The target is a bacterial DUF5615 domain-containing protein, and the sequence used may represent just one domain of it. Its binding site was a mostly helical surface with an adjoining loop, where hydrophobic side chains lay beside charged ones.

Target sequence: MRFLLDNDMPDVVARVLVEAGHEVMLLRNVLPKKSVDSAVLDYATANALLLITCNRDDFIPLASTRAHSGLIILIRRRSRILECAKLLRLLESAGDSGLAGNINFA

Starting binder, a nanobody (VHH): EVQLVESGGGVVQPGGSLRLSCAASGFTGKIQLAYWYRQAAGIERELIASISYFGVTLYVDSVKGRFTISRDNSENTMYLQMNSLRAEDTGLYYCAASFLGDTDEPDYWGQGTLVTVSS

The two are predicted to dock like this:
């Protein structure tokens, strides 16, 4: 799968996804820091990337009113290992069809 | 009823090895996440390793490179190979499992198996 990681993602999330065989793009590497959230979601959509973020308040409303390639809300948990484990479970159980164009929580 | 049954704990000298097993039964569907936790005396239980259904492994730094979690989905069994054991590895070791659910806590726990590393 191909992902765009929002700036609030811990570095370990990127590493775990790459080790699991996924393609990962970091938002800070592809757009200016001042980019508005709609531009972030539109960039992910234009490049067929699944956007991962902790910022549900900003992105869920945007995803509800425009086309997108998929949005994953990463829930903050007691440890980084648990956050990554729950993300992996989501990816494995939902697959491409469950994630594309949908809003999911990890 | 879902049951997790651990085995393989025991007493070992520093530098030694043990292999823990966890057999799961009484369910339909897939164990989405399998875990090993450990609990030293007077300390809260800590997550030390997890493995996803597709076999992606995660470890805390204190065990990385020494411990290996694995699973056999056809036999519904999980393992923890523990090498280069140290005194601080002494404790109760629990296997745990999660199905599809949104809670932080695993859905099911084993009874625990004691590992003692003593010189």
């Amino acid at each position: 799968m191909r992902f765009l990681l929002d700036n609030d993602m811990p570095d370990v999330v990127a590493r775990v996804l790459v080790e699991a065989g996924h393609e990962v793009m970091l938002l800070r590497n592809v757009l200016p820091k001042k980019s508005v959230d709609s531009a972030v979601l539109d960039y992910a959509t234009a490049n067929a990337l699944l956007l991962i973020t902790c910022n549900r308040d900003d992105f869920i409303p945007l995803a509800s009113t425009r086309a997108h390639s998929g949005l994953i809300i990463l829930i903050r948990r007691r440890s980084r290992i648990l956050e990554c484990a729950k993300l992996l479970r989501l990816l494995e159980s939902a697959g491409d069809s469950g994630l594309a164009g949908n809003i999911n929580f990890a | 009823e879902v049951q997790l049954v651990e085995s393989g704990g025991g007493v070992v000298q520093p530098g030694g090895s043990l292999r823990l097993s966890c057999a799961a039964s009484g369910f339909t569907g897939k164990i989405q996440l399998a875990y090993w936790y450990r609990q030293a005396a007077g300390i809260e239980r800590e997550l030390i390793a997890s493995i996803s259904y597709f076999g992606v492994t995660l470890y805390v730094d204190s065990v990385k490179g020494r411990f290996t979690i694995s699973r056999d989905n056809s036999e519904n069994t999980m393992y923890l190979q523990m090498n280069s054991l140290r005194a601080e590895d002494t404790g109760l070791y629990y296997c745990a499992a999660s199905f599809l659910g949104d809670t932080d806590e695993p859905d099911y726990w084993g009874q625990g198996t004691l590992v003692t590393v003593s010189s």

Residues are numbered sequentially along each chain, not by an antibody scheme. Initially, the binder's CDR2 and nearby framework covered target V16, I81, C84, A85, L88 and E92. CDR1 lay against target A85, K86 and R89, while CDR3 also reached target R77, R78 and L82. Nothing was measured experimentally; all structures and binding effects are computational predictions. Each step modified the current lead, and its substitutions were kept only if the prediction improved.

## Step 1: Shorter side chains in each CDR

Q32→N/F54→S/D104→S altered a CDR1 contact with target R89, CDR2 packing against target E92, and a CDR3 salt bridge to target R77. With these substitutions, binding was expected to fall far below that of the starting design. No reliable bound arrangement emerged, so contacts could not explain the loss.

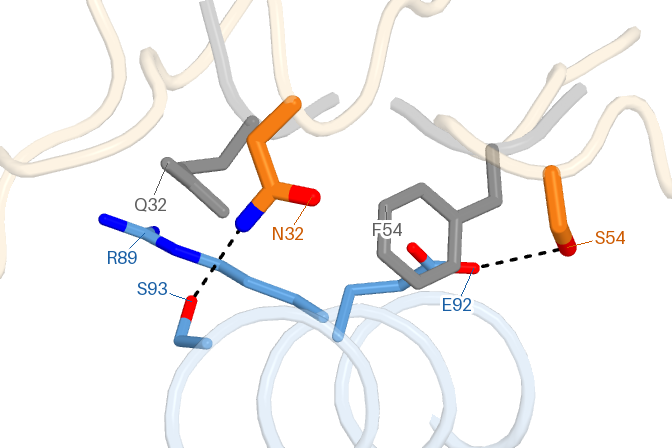
Q32→N/F54→S near target R89, E92 and S93, with old side chains gray, new ones orange and target residues blue. Dashes in these pictures mark polar contacts in a single prediction; the discussion ignores those that don't recur across predictions.

## Step 2: Two isoleucines, two serines

L33→I/F54→S/V56→I/D104→S combined the same serines with changes to binder L33, which touched target A85, K86 and R89, and binder V56, which touched target L88. Predicted affinity went down sharply. The binder could not be placed with confidence, though the shared serines became suspects.

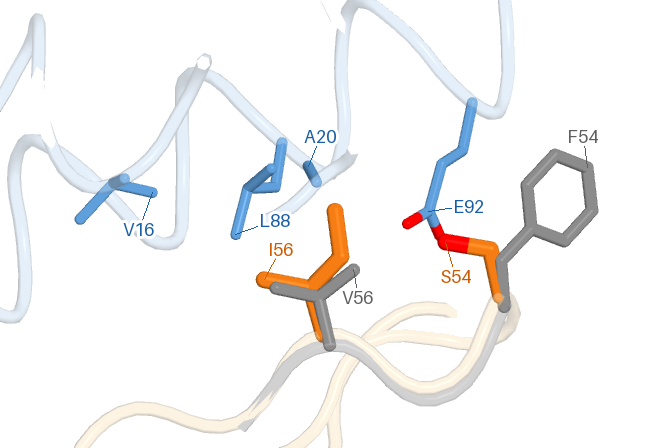
V56→I/F54→S, overlaid on the earlier pose, near target V16, A20, L88 and E92.

## Step 3: Charge in CDR3

Q32→N/L33→I/T103→R/D104→S added a new position to those already tried: binder T103, whose backbone hydrogen-bonded to target K86. Predicted affinity afterward: greatly reduced. The pose was uncertain, but adding a positive charge and removing a negative one plausibly suited this basic surface poorly.

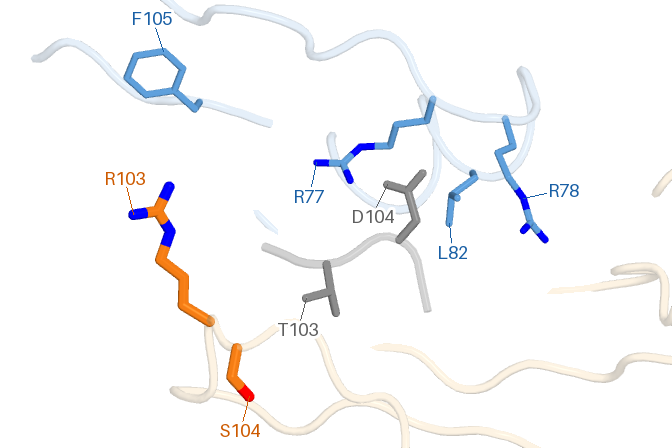
T103→R/D104→S, overlaid on the earlier pose, near target R77, R78, L82 and F105.

## Step 4: Larger side chains

V56→R/L58→F/D102→Y/D104→W enlarged residues in CDR2 and CDR3. Binder L58 had nestled among target V16, I81, C84 and A85, whereas binder D102 only grazed target I75, R77 and R89. Checked in silico, the variant looked like a major downgrade. Without a dependable pose, crowding and lost negative charge remained only possible causes.

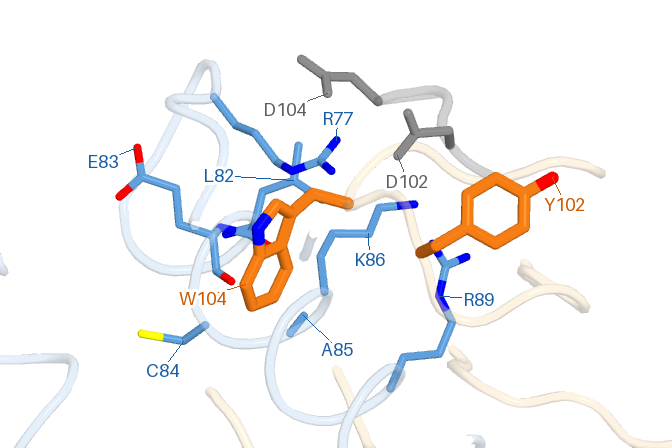
D104→W/D102→Y, overlaid on the earlier pose, near target R77, L82, K86 and R89.

## Step 5: Positions 56, 102 and 103

V56→L/D102→I/T103→H changed binder residues that had met target L88, brushed target R77 and bonded to target K86, respectively. The set was expected to lower affinity substantially. No trustworthy complex was available to show why, but keeping binder D104 was evidently not enough.

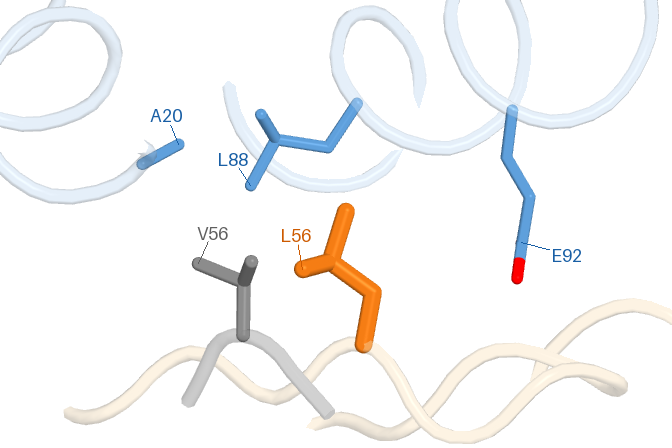
V56→L near target A20, L88 and E92.

## Step 6: The CDR1 pair with serine 104

Q32→N/L33→I/D104→S repeated step 3 without the arginine, changing residues that rested on target R89 and, in CDR3, on target R77 and L82. What this did, basically, was cut predicted binding severely. The pose was again unresolved. Step 3's arginine was therefore not required for a loss, and the starting design remained the current lead.

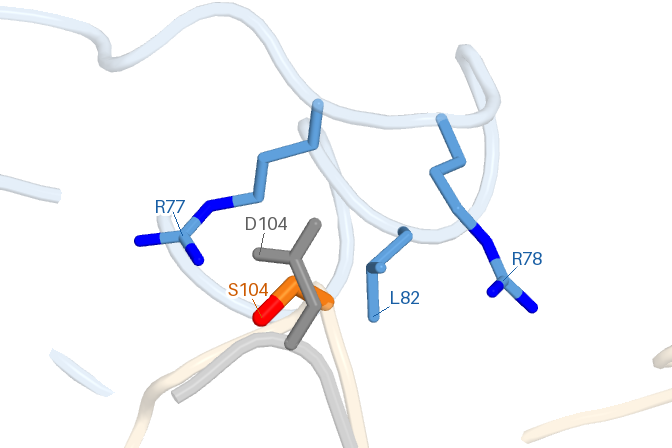
D104→S, overlaid on the earlier pose, near target R77, R78 and L82.

## Step 7: An arginine and a shorter acid

F54→R/E105→D replaced the CDR2 ring lying against target E92 and shortened the CDR3 acid paired with target R78. For this variant, binding was expected to increase, and it became the current lead.

Binder R54 kept the packing and backbone hydrogen bond to target E92, binder D105 kept the salt bridge, and binder L58 gained contact with target L88. A positive side chain probably suited the target's glutamate, although no salt bridge appeared there in this model and neither substitution was tested alone.

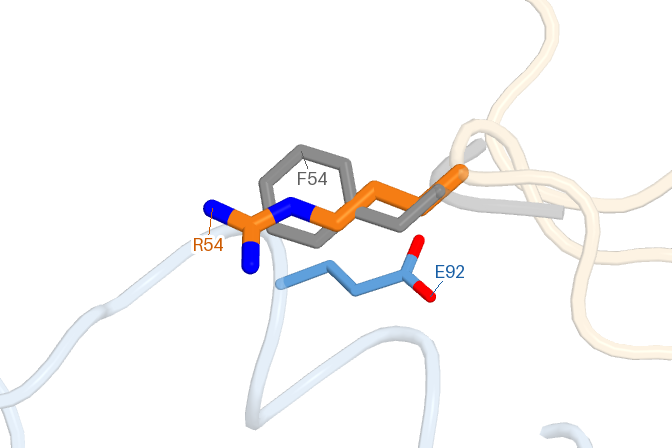
F54→R beside target E92.

## Step 8: Around target K86

Q32→N/L33→I/S98→D/T103→I joined the CDR1 pair to two CDR3 changes. Binder S98 had scarcely reached target K86 and R89, and the backbone of binder T103 had bonded to target R77 and K86. Predicted affinity went up, and all four substitutions were carried forward.

Binder D98 formed a salt bridge with target K86, a likely contributor. Binder I103 kept only the bond to that lysine, while the backbones of binder L100 and G101 gained bonds to target R89 and K86, respectively. The CDR1 pair preserved its contacts. Its acceptance here cast suspicion on D104→S in step 6, though the backgrounds differed.

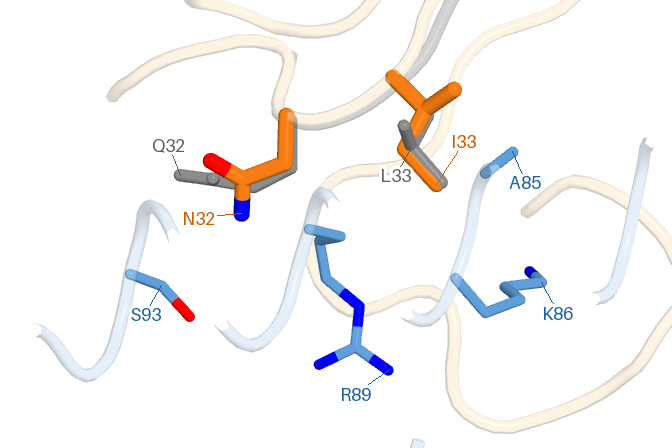
L33→I/Q32→N near target A85, K86, R89 and S93.

## Step 9: Two glutamines in CDR3

G101→Q/D104→Q replaced a glycine whose backbone bonded to target K86 and an aspartate that engaged target R77, R78 and L82. Modelled affinity afterward: much reduced.

Both glutamines made only glancing contact. The salt bridge to target R77 disappeared, as did the bonds from binder positions 101 and 103 to target K86. The loop may have needed glycine's flexibility, aspartate's charge, or both.

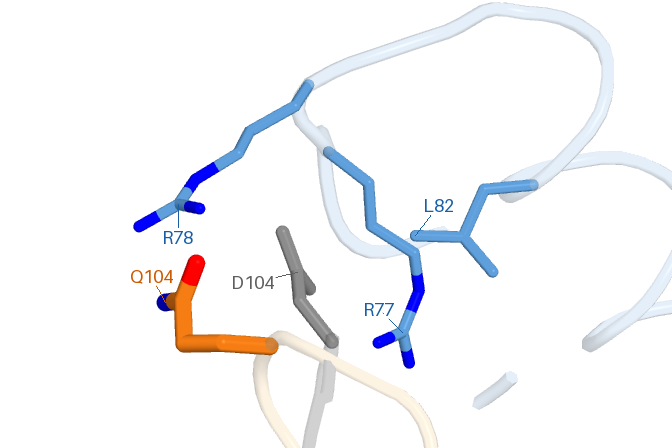
D104→Q near target R77, R78 and L82.

## Step 10: Changes across the three loops

N32→E/Y59→I/G101→Y/I103→L altered a contact with target R89, a faint one with target I81, and two residues whose backbones bonded to target K86. In silico, this looked like a large downgrade.

Binder Y101 reached target L90 and F105, and binder L103 settled against target I75, F105 and A106. Meanwhile, CDR2 lost a hydrogen bond to target E92 and some packing on target L88. The new CDR3 contacts may have come at the expense of established ones.

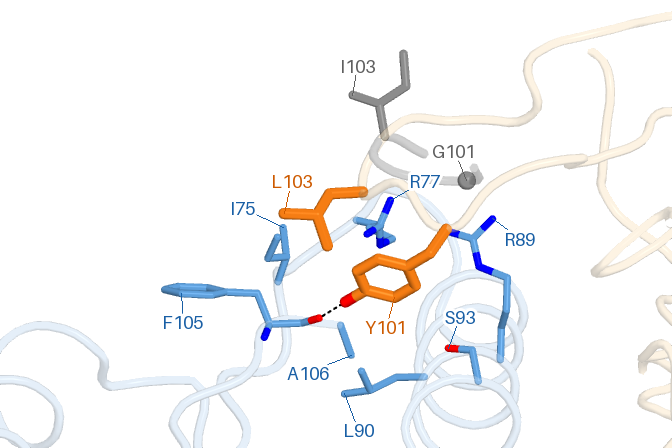
I103→L/G101→Y, with the old binder overlaid on the new pose, near target I75, R77, L90, F105 and A106.

## Step 11: Position 56 and the end of CDR3

V56→I/P106→L/D107→M extended the valine touching target A20 and L88 and replaced two CDR3 residues without persistent target contacts. These substitutions were expected to raise affinity, and the variant became the current lead.

The binder shifted, and its I56 now also reached target E19. Binder N32 gained a hydrogen bond to the backbone of target R89 and packing on target E92, while binder I33 moved from target A85 and K86 to L88. Binder L106 made no lasting contact, and M107 merely brushed target K86. Isoleucine's extra carbon may have improved the fit, but the CDR3 changes could have acted indirectly.

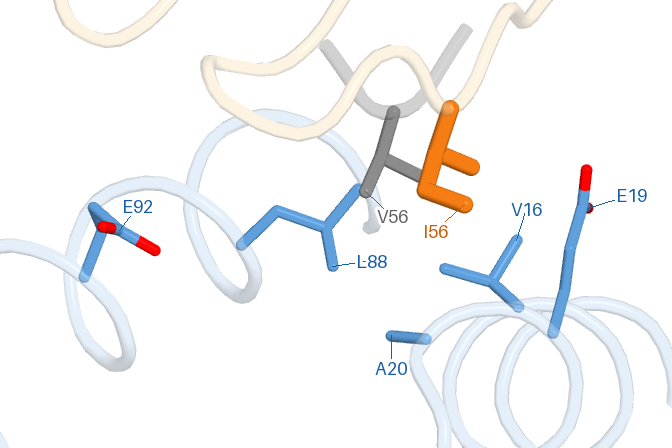
V56→I near target V16, E19, A20, L88 and E92.

## Step 12: Aromatics and methionines

Y35→F/Y53→M/L58→M/D98→Y changed, in order, a marginal CDR1 contact, packing on target E92, packing on target I81, C84 and A85, and the salt bridge to target K86. In essence, this reduced predicted binding by a wide margin.

Binder F35 gained packing on target L82 and A85, and binder M58 traded target A85 for V16. Binder M53 nearly lost target E92, and binder Y98 offered target K86 a hydrogen bond instead of an opposite charge. Those losses plausibly outweighed the added packing.

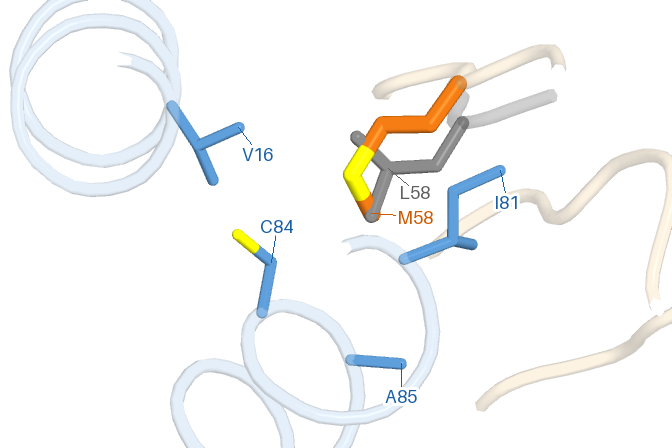
L58→M near target V16, I81, C84 and A85.

## Step 13: Trimming positions 59 and 105

Y59→S/D105→G removed a ring that skimmed target I81 and an acid that by now paired with target R89. Binding was expected to stay roughly level with the current lead, which was retained.

The salt bridge vanished, along with binder L100's packing on target E92. That bridge was apparently dispensable, perhaps because pairing charges can cost about as much in lost hydration as it returns.

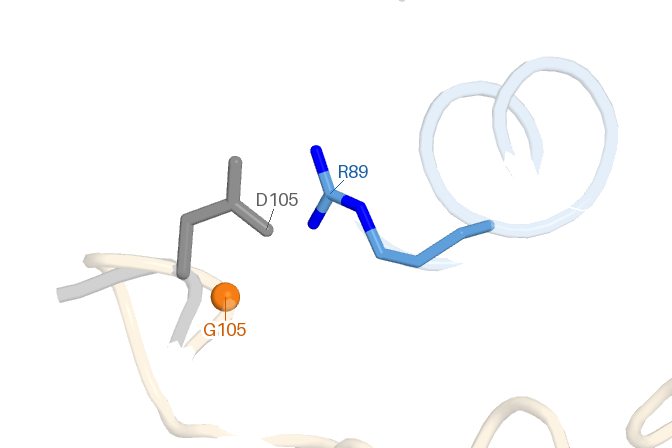
D105→G beside target R89.

## Step 14: Three neutral replacements

R54→S/D98→N/D104→S neutralized the binder residues now salt-bridged to target E92 and K86, plus binder D104, which no longer held a steady contact. Predicted affinity dropped steeply. No convincing pose was found, so the loss of both charge pairs was a likely but unverified cause.

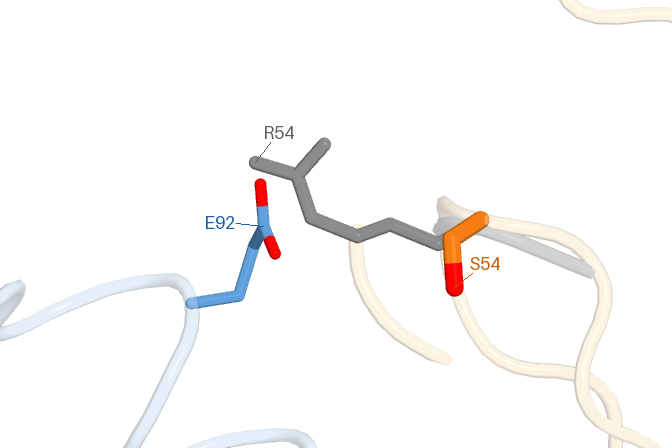
R54→S, overlaid on the earlier pose, beside target E92.

## Step 15: A serine and two reversions

R54→S/I56→V/M107→D changed the partner of target E92, the residue spanning target E19, A20 and L88, and a light contact with target K86. Computed affinity afterward: far lower.

Binder S54 made only a hydrogen bond to target E92, and binder V56 no longer reached target E19. Binder D107 took over the salt bridge to target K86 from binder D98, an exchange that probably could not offset the diminished CDR2 contacts.

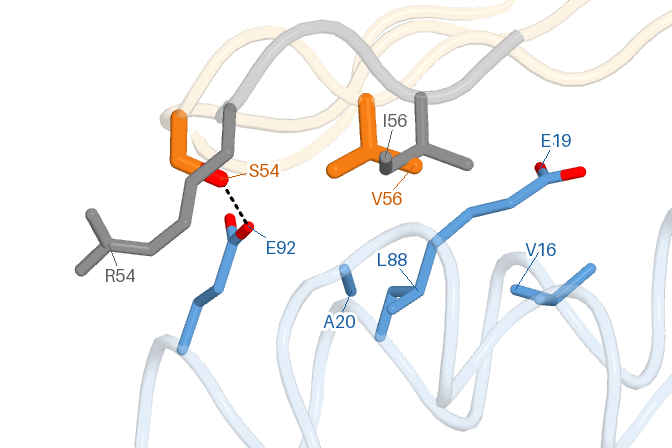
I56→V/R54→S near target V16, E19, A20, L88 and E92.

## Step 16: Relocating an arginine

S50→R/R54→Y/D98→N put arginine at a CDR2 position that hardly touched target A85 and removed the charges paired with target E92 and K86. Checked computationally, it looked like a severe downgrade. The binder's placement was uncertain, but the result echoed step 14, where the same two charges were removed.

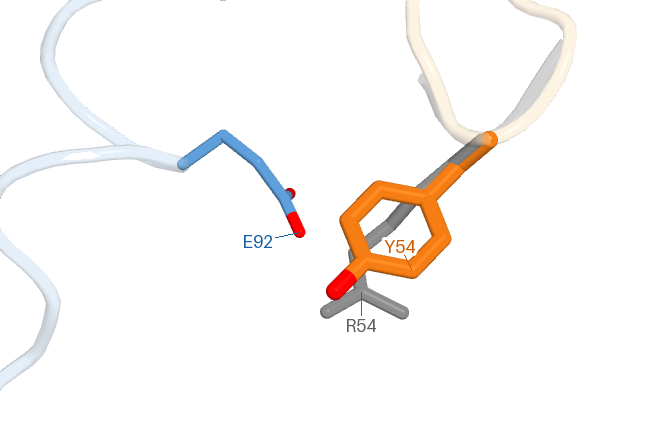
R54→Y, overlaid on the earlier pose, beside target E92.

## Step 17: Positions 30, 56 and 98

K30→R/I56→T/D98→E changed a CDR1 residue with no stable target contact, made the residue against target E19, A20 and L88 polar, and lengthened the acid facing target K86. The combination was expected to lower affinity greatly.

Binder E98 bridged to both target K86 and R89, but binder T56 retained only target L88. Binder N32 and I33 lost the contacts gained in step 11. An extra salt bridge apparently could not compensate for the altered fit.

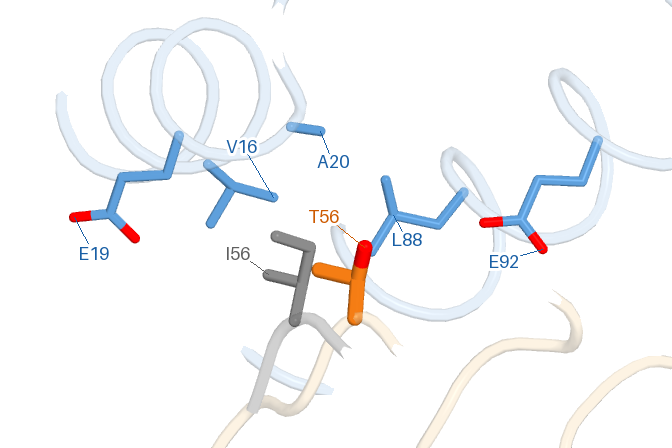
I56→T near target V16, E19, A20, L88 and E92.

## What this target wants

The best design came from step 11. It carried Q32→N/L33→I/F54→R/V56→I/S98→D/T103→I/E105→D/P106→L/D107→M, had a confidently modelled interface, and was predicted to bind far better than the start.

Final sequence: EVQLVESGGGVVQPGGSLRLSCAASGFTGKINIAYWYRQAAGIERELIASISYRGITLYVDSVKGRFTISRDNSENTMYLQMNSLRAEDTGLYYCAADFLGDIDDLMYWGQGTLVTVSS

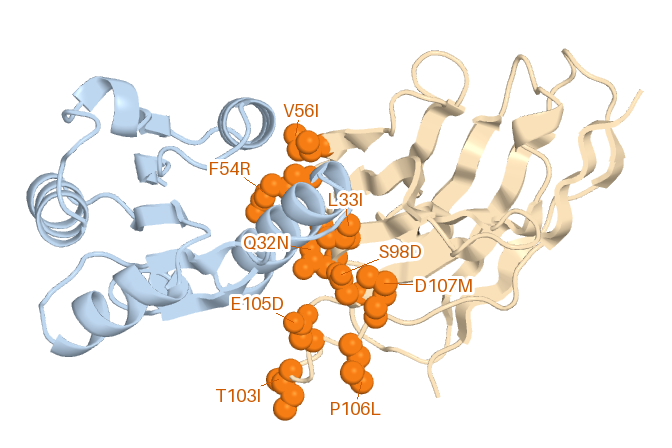
The final complex, with the target pale blue, the binder pale orange and side chains that differ from the start shown as orange spheres.

Because substitutions always came in groups, preferences at single positions remain inferences. The predictions favored aliphatic side chains over the target's hydrophobic patch: binder L47, L58 and V60 around target I81, and binder I33 and I56 on target L88. Beside this patch, they favored complementary charges, with binder R54 facing target E92 and binder D98 facing target K86. A short amide at binder position 32 bonded to the backbone of target R89, and the ring of binder Y53 lay against target E92.

The predictions disfavored combinations that neutralized binder R54 or D98, lengthened D98, put polar residues or leucine at binder position 56, or replaced binder L58, G101 or D104. Binder Y59 and D105 appeared more tolerant. Overall, they favored preserving the aliphatic packing and the two neighboring charge pairs over collecting new contacts at their expense.